Side chains at the interface between a minibinder and RecX

A tryptophan on a loop is the most distinctive residue of the site considered here, on the regulatory protein RecX from Hydrocarboniphaga. Beside it runs a helix that offers a nonpolar patch bordered by charged side chains. The binder is a helical miniprotein of 65 residues. All structures here are computed, and the effect of each substitution is inferred from the predicted interface, not measured.

The target sequence is: MRQRNKPPLETPQARDTALRLLGRREHSARELKSKLRARGLESDDADQVVDGLAEQGWQSDDRYAEMLVRSRIGQGHGPLRIEAEMRMAGIDADVIRATLDAAGEDWDAVARRVWQRHFREPATSMAERQKQYRYLMGRGFDGGTIARVLQHDPEDD

The starting binder sequence is: MTEEERRALEEAERPAEEALKGYPRYRSAAEFMEAIERGKVDPSPEARRAMIGLLIVLERIARSQ

The two are predicted to dock like this:
């Protein structure tokens, strides 16, 4: 495979390349520009190509953020981790907040599902409870959510 | 237009025609693409990808004129 010895991109080829990437999945503006620069396009030219595609609606940070949230919930990530990933992708804080709010996800239910899949049984020691807390914290759930999950009685379901 | 370009166009038109079945207000892919670019419709992810595929081919053919 691979097109690893191809010459650096020029602007007409750059738009074509960017559209092919978008045809596979949504991309943030930052990621798309980075991929064009990795192919040798100058930063100003990469900005111009991607800004034009965004103006035409072919690229959208909003759609990328929506896709990301859905994907990461399916992977068992909590909202703190998903937010951090959106920030690293260059998504504006307003879009991050709006996307998470619009998702309206029951994070307690997500965290409980992750807990059940990984641990299956309540902690029987302080050391085990700390281990379970750290694991869920690492998945991106806040302390209140984790406390509720670790106190939850499965027989009440 | 070359034979390679004709084949590429036919291959891109097939998914675009299938996608248009979900958007009967638009009679052609060209009309649908313009509506997308003008913000008149928010297509499904599948329809958008089909139109991107067609757009790539059409722009390539236009450059070779």
């Amino acid at each position: 495979m691979r097109q690893r010895n191809k010459p650096p991109l020029e602007t007409p080829q750059a738009r074509d390349t960017a559209l092919r990437l978008l045809g596979r999945r949504e991309h943030s503006a930052r990621e798309l520009k980075s991929k064009l620069r990795a192919r040798g396009l100058e930063s100003d030219d990469a900005d111009q190509v991607v800004d034009g595609l965004a103006e035409q609606g072919w690229q959208s940070d909003d759609r990328y953020a929506e896709m990301l949230v859905r994907s990461r919930i399916g992977q068992g990530h909590g909202p703190l981790r998903i937010e951090a990933e959106m920030r690293m992708a260059g998504i504006d804080a307003d879009v991050i907040r709006a996307t998470l709010d619009a998702a309206g996800e029951d994070w307690d239910a997500v965290a409980r599902r992750v807990w059940q899949r990984h641990f299956r049984e309540p902690a029987t020691s302080m050391a085990e409870r700390q281990k379970q807390y750290r694991y869920l914290m690492g998945r991106g759930f806040d302390g209140g959510t984790i406390a509720r999950v670790l106190q939850h009685d499965p027989e009440d379901d | 237009m070359t034979e390679e370009e004709r084949r590429a166009l036919e291959e891109a038109e097939r998914p675009a025609e299938e996608a248009l079945k979900g958007y009967p207000r638009y009679r052609s892919a060209a009309e649908f693409m313009e509506a997308i670019e003008r913000g008149k419709v928010d297509p499904s992810p599948e329809a958008r990808r089909a139109m991107i595929g067609l757009l790539i081919v059409l722009e390539r053919i236009a450059r070779s004129q």

In the starting model, that tryptophan, Trp58, is surrounded by Ile36 and Glu37 from the binder's second helix and by Arg48, Met51, Ile52 and Leu55 from its third. The third helix continues across target Leu19, and its Glu59 and Arg60 form salt bridges with target Arg15 and Asp16, respectively. Each trial alters the parent sequence, meaning the best design so far, and is judged against it.

We begin with R48M+I56H, both in the third helix. Once these substitutions are in the sequence, predicted affinity is far lower. In the parent, binder Arg48 lies against target Trp58 and Arg63, while binder Ile56 covers target Leu19 and Arg20. Methionine removes a positive charge from beside another, and histidine puts a polar ring by a leucine. The variant cannot be placed reliably on the target, so neither substitution can be blamed alone.

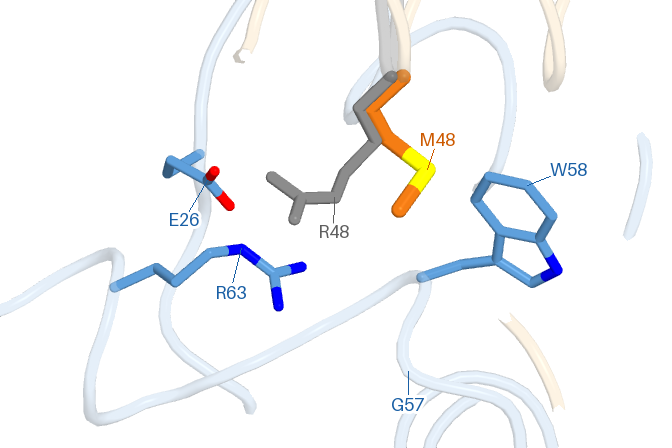
R48M is overlaid on the parent's pose near target Glu26, Gly57, Trp58 and Arg63, with the old side chain gray, the new one orange and target residues blue. Here and below, any dashes link polar atoms that lie close in one sampled model; the text counts only contacts that most of the models share.

The I36S+R48H variant is set against the parent sequence, and its modelled binding is greatly inferior. Both original side chains rest on target Trp58, and without them no dependable complex emerges. Serine and histidine are shorter than the residues they replace, so the pair may leave the indole ring poorly covered.

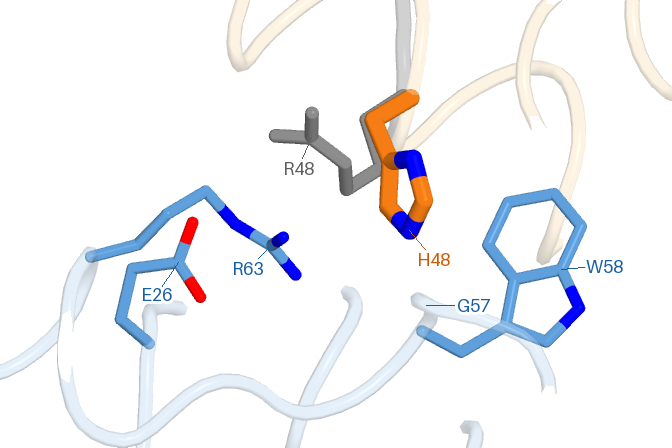
R48H is overlaid on the parent's pose beside target Glu26, Gly57, Trp58 and Arg63.

The R48Y+I52W variant is predicted to lose much of its affinity. Binder Ile52 sits centrally, among target Leu19, Leu22, Gly23 and Trp58. A tryptophan may be too large for that space, but the tyrosine arrives with it, and there is no trustworthy bound structure to inspect.

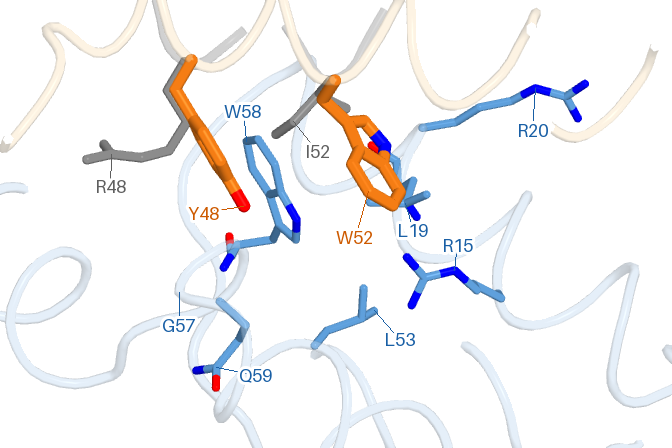
R48Y+I52W is overlaid on the parent's pose, with target residues including Leu19, Arg20 and Trp58.

Following I36M, in the second helix, the binder is expected to bind less tightly. Methionine still lies on target Trp58, but its neighbours shift. Binder Glu37 loses its packing with target Gln56, and binder Arg48 gives up packing with target Trp58 and Arg63 while gaining a hydrogen bond to the backbone of target Leu22. Binder Arg49 and Glu59 also approach like charges, target Arg24 and Asp16. The stiffer, branched isoleucine may hold the surrounding contacts in better register.

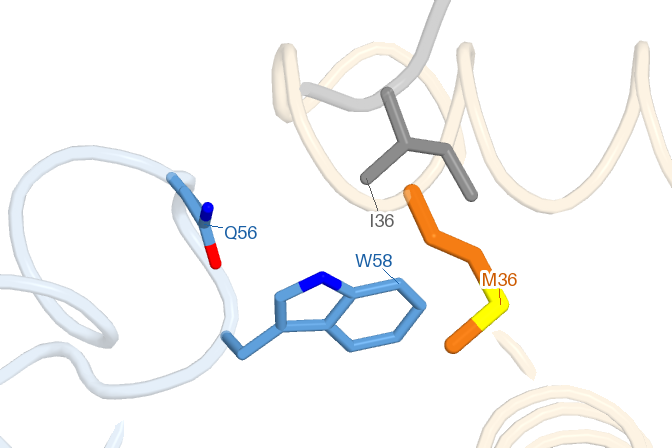
I36M is shown with target Gln56 and Trp58.

Once R63E is in the binder sequence, computed affinity falls steeply. The binder's Arg63, near the end of the third helix, only grazes target Pro12 and Asp16. The variant has no well-defined placement, but repulsion between the new glutamate and Asp16 is a plausible cause. Charge can matter even where contact is light.

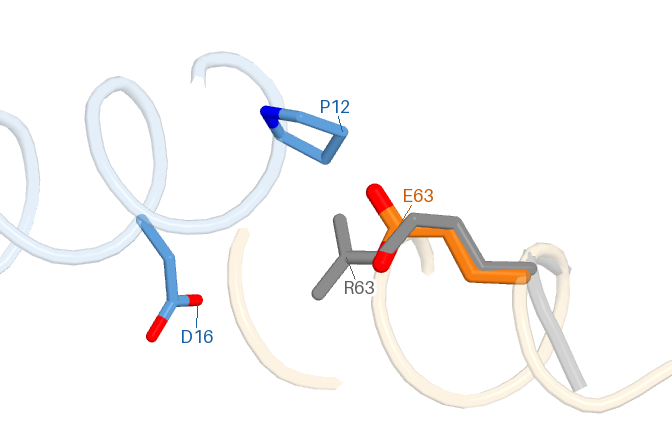
R63E is overlaid on the parent's pose near target Pro12 and Asp16.

Compared with the parent sequence, E59V is far inferior in predicted binding. Binder Glu59 both lies along target Arg15 and pairs with its charge. Valine is short and cannot form a salt bridge, which may be why no convincing complex is found.

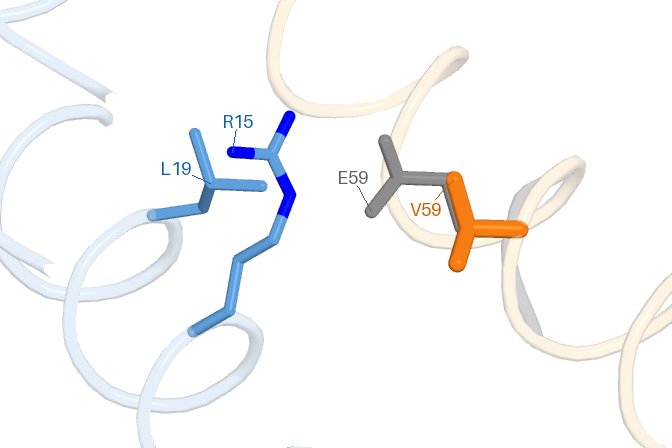
E59V is overlaid on the parent's pose beside target Arg15 and Leu19.

The I52A variant is expected to lose a great deal of affinity, and its position on the target becomes uncertain. Here binder position 52 changes alone. Alanine's methyl group probably cannot fill the space that isoleucine occupies between target Leu19, Leu22, Gly23 and Trp58.

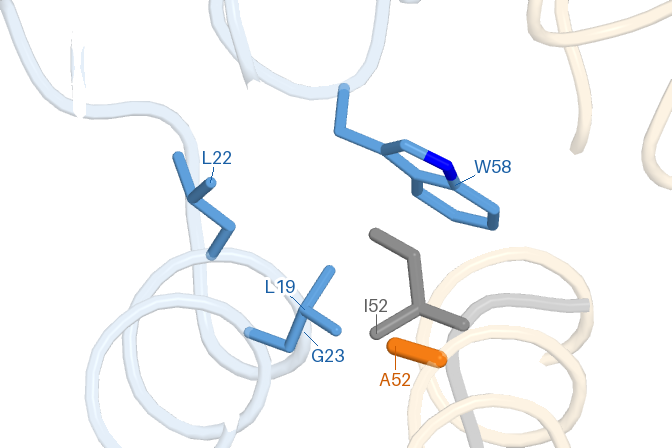
I52A is shown among target Leu19, Leu22, Gly23 and Trp58.

Following L55F, the binder is predicted to hold the target much less tightly. Binder Leu55 bridges target Leu19 and Trp58. Phenylalanine is also nonpolar, yet it gives no reliable complex, suggesting that size and shape matter here as well as hydrophobicity.

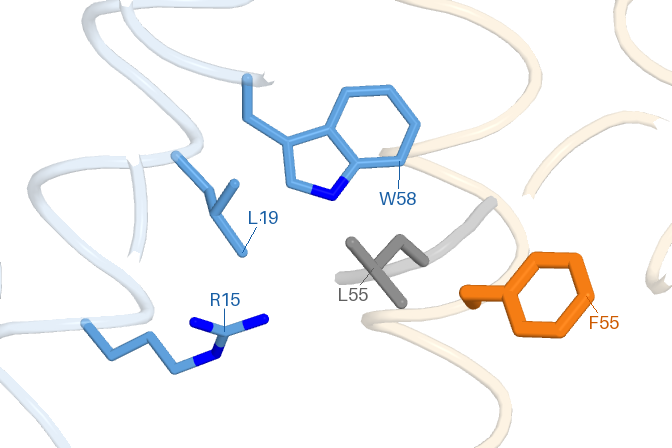
L55F is overlaid on the parent's pose with target Arg15, Leu19 and Trp58.

With E59Q in the sequence, modelled affinity is far lower, and the binder finds no settled position. Glutamine has nearly the shape of glutamate but lacks its charge. This trial therefore points more directly than valine does to the importance of the salt bridge with target Arg15.

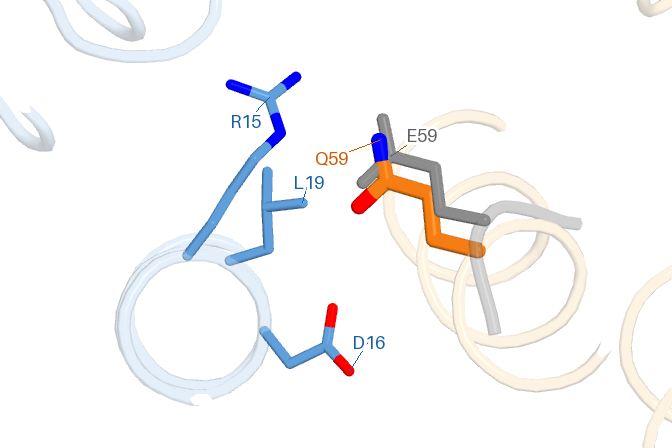
E59Q is shown with target Arg15, Asp16 and Leu19.

When E37N+I52V is set against the parent sequence, its computed binding is much poorer. Binder Glu37 lies against target Gln56 and Trp58 and hydrogen bonds to the latter, while binder Ile52 fills the central patch. Both replacements are shorter and may fail to reach their partners, though the variant's structure is too uncertain to say which matters.

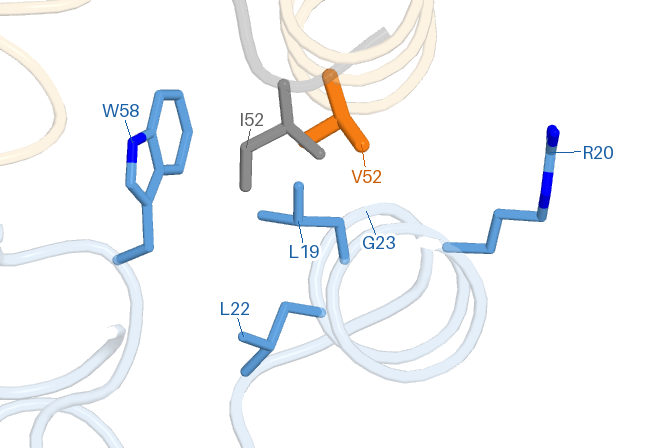
I52V is shown with target Leu19, Arg20, Leu22, Gly23 and Trp58.

The S44P variant is predicted to lose affinity. Binder position 44 lies in the loop before the third helix, and neither serine nor proline makes lasting contact with the target. The contacts do not explain this result, although proline could restrict the loop's backbone.

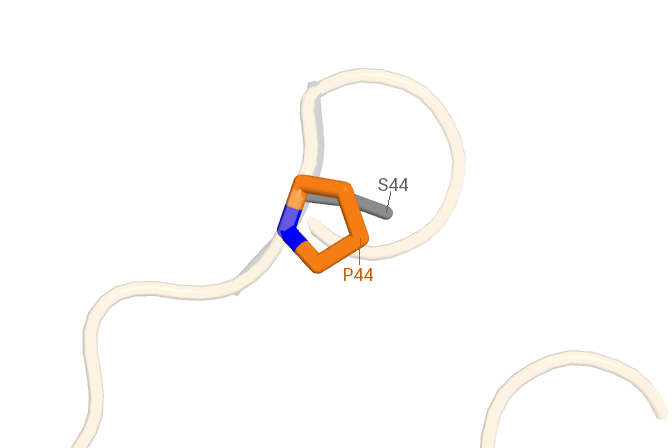
S44P is shown with no target residue near enough to draw.

Following E37I, the binder is expected to bind far less tightly, and no credible bound arrangement appears. Isoleucine replaces a long, polar-tipped side chain with one that branches next to the backbone. That shape may be unable to lie along target Gln56 and Trp58 as glutamate does.

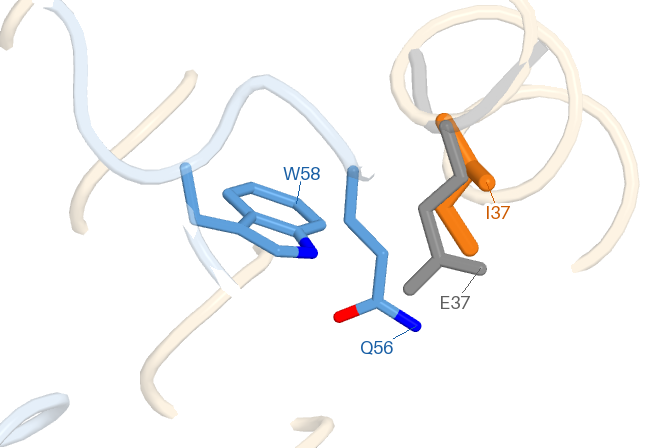
E37I is overlaid on the parent's pose beside target Gln56 and Trp58.

Once A29P is in the sequence, predicted affinity is essentially unchanged. Neither residue engages the target consistently, and the position is early in the binder's second helix, where proline is generally easier to accommodate. The substitution is not kept, and the starting design remains the parent sequence.

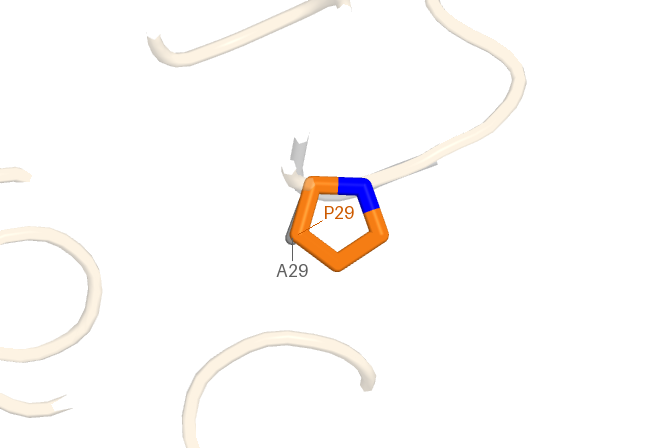
A29P is shown with no target residue close enough to include.

The M33I+I56V variant is set against the parent sequence, and its modelled binding is superior. In the binder's second helix, Met33 only brushes target Trp58, whereas Ile33 settles against it. Binder Val56 keeps the contacts that isoleucine makes with target Leu19 and Arg20. Better cover of the tryptophan is an attractive explanation, but the trial does not separate the substitutions. Both are carried forward in the new parent sequence.

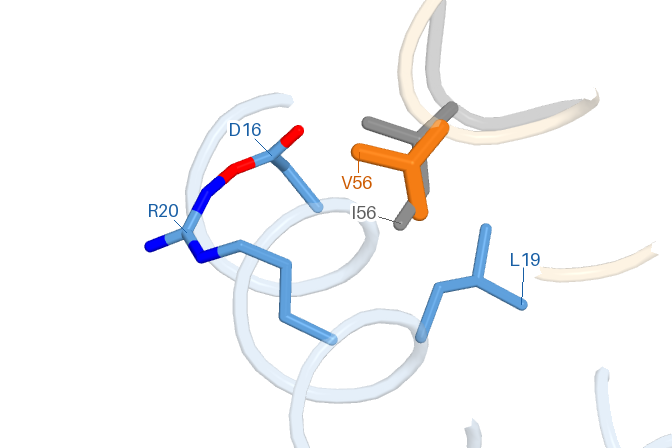
I56V is shown with target Asp16, Leu19 and Arg20.

The I36W variant is computed to suffer a large loss of affinity. The binder adopts a different pose, in which its residue 36 meets target Met88 instead of Trp58. The original site probably cannot accommodate so bulky a ring. Together with I36M, this suggests a preference for a compact, branched side chain.

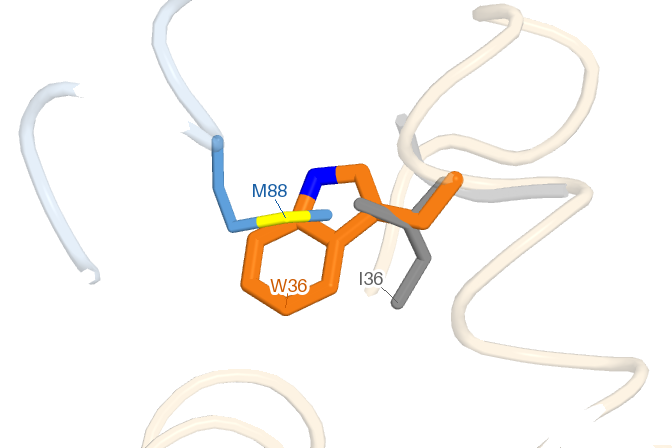
I36W is shown near target Met88, with the parent binder overlaid on the new pose.

Following E37Q, the binder is predicted to bind more tightly. Glutamine stays against target Gln56 and Trp58, although the hydrogen bond to Trp58 disappears, so the contacts alone do not account for the gain. One inference is that the position suits glutamate's length and polarity, which isoleucine lacks, but does better without the charge. E37Q joins the parent sequence.

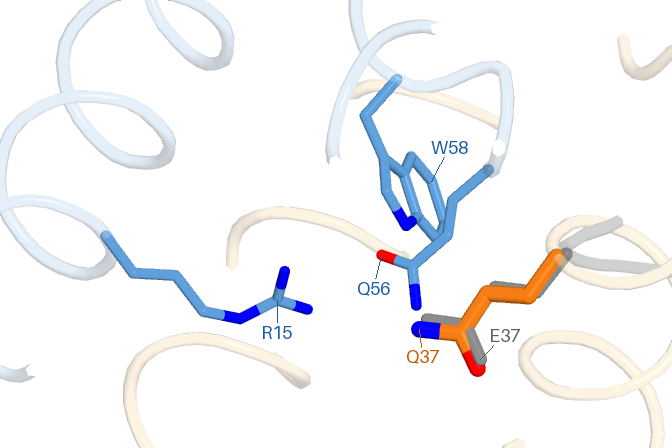
E37Q is shown with target Arg15, Gln56 and Trp58.

Once E59Q is placed in this new parent sequence, expected affinity is lower. The loss is milder than in the starting design, and this time there is a complex to inspect. The salt bridge is gone, and binder Gln59 merely skims target Arg15, Asp16 and Leu19. The charge appears to be what draws this side chain onto the arginine.

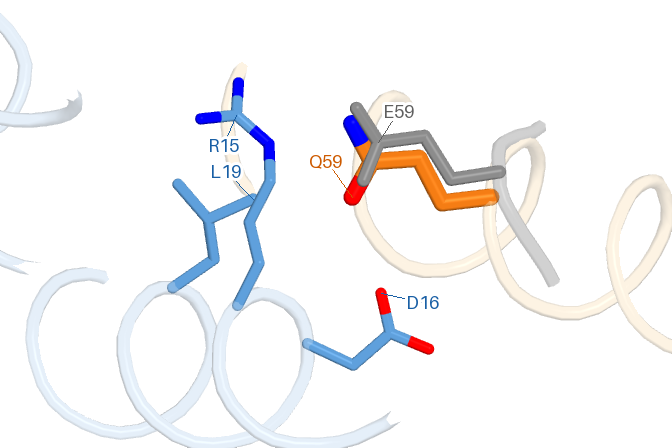
E59Q is shown beside target Arg15, Asp16 and Leu19.

Set against the parent sequence, I33V+Q37E is inferior in predicted binding. Binder Ile33 touches target Trp58 only lightly in the current parent, as does valine in the variant. The restored Glu37 regains its hydrogen bond to Trp58 and adds a salt bridge with target Arg15. Either substitution could be responsible for the loss, but extra polar contacts evidently do not guarantee a better design.

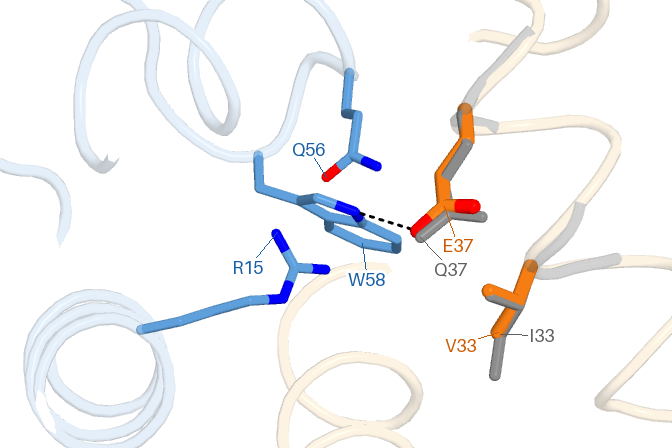
I33V+Q37E is shown with target Arg15, Gln56 and Trp58.

The E59G+R60K variant is expected to lose affinity. Binder Arg60 sits near the like charge of target Arg20, and lysine avoids this while just reaching target Asp16. Glycine, however, gives up the salt bridge with target Arg15, and binder Leu55 loses its packing against target Leu19. Glycine also tends to destabilize helices. The result agrees with the other trials at position 59, although the lysine's share is unknown.

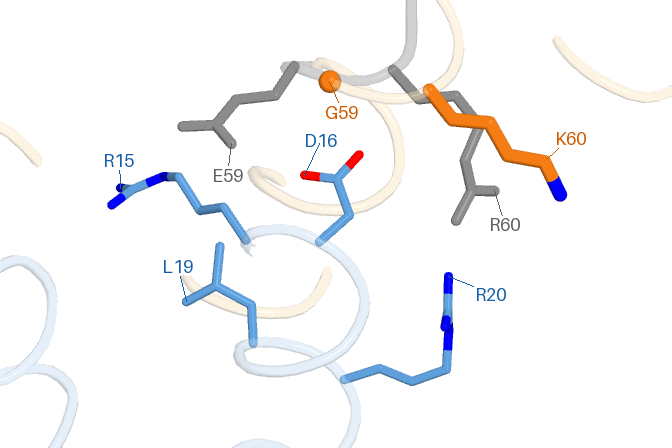
E59G+R60K is shown with target Arg15, Asp16, Leu19 and Arg20.

The best design overall carries M33I+E37Q+I56V. It is predicted to bind far better than the starting design, and its interface is modelled with confidence.

Its sequence is: MTEEERRALEEAERPAEEALKGYPRYRSAAEFIEAIQRGKVDPSPEARRAMIGLLVVLERIARSQ

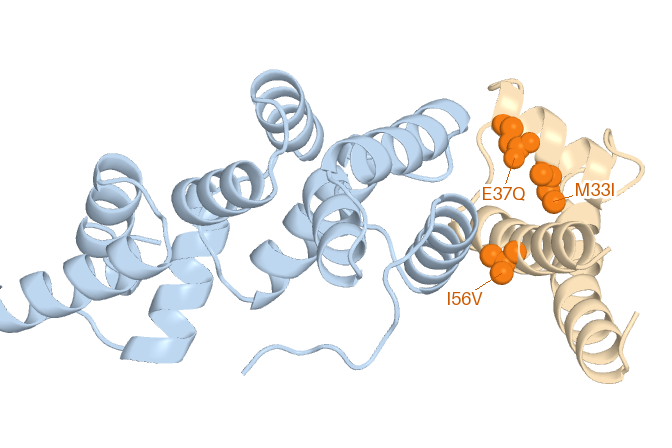
The whole final complex is shown with the target pale blue, the binder pale orange and the side chains that differ from the start as orange spheres.

The predictions favor a binder that covers target Trp58 and the neighbouring Leu19 patch with medium-sized nonpolar side chains: isoleucine at binder positions 36 and 52 and leucine at 55, supported by the untested Met51. Ile33 and Val56 are favored as a pair. At the edges, the preference is for a neutral glutamine at binder position 37 and a negatively charged glutamate at 59, facing target Arg15. Binder Arg48 lies on Trp58 and pairs with target Glu26 in the final model, though it is never varied alone.

The same predictions argue against aromatic rings at binder positions 36 and 55, methionine at 36, alanine at 52, isoleucine at 37 and proline at 44. They also disfavor removing the charge at binder position 59 or placing an acid at binder position 63, near target Asp16.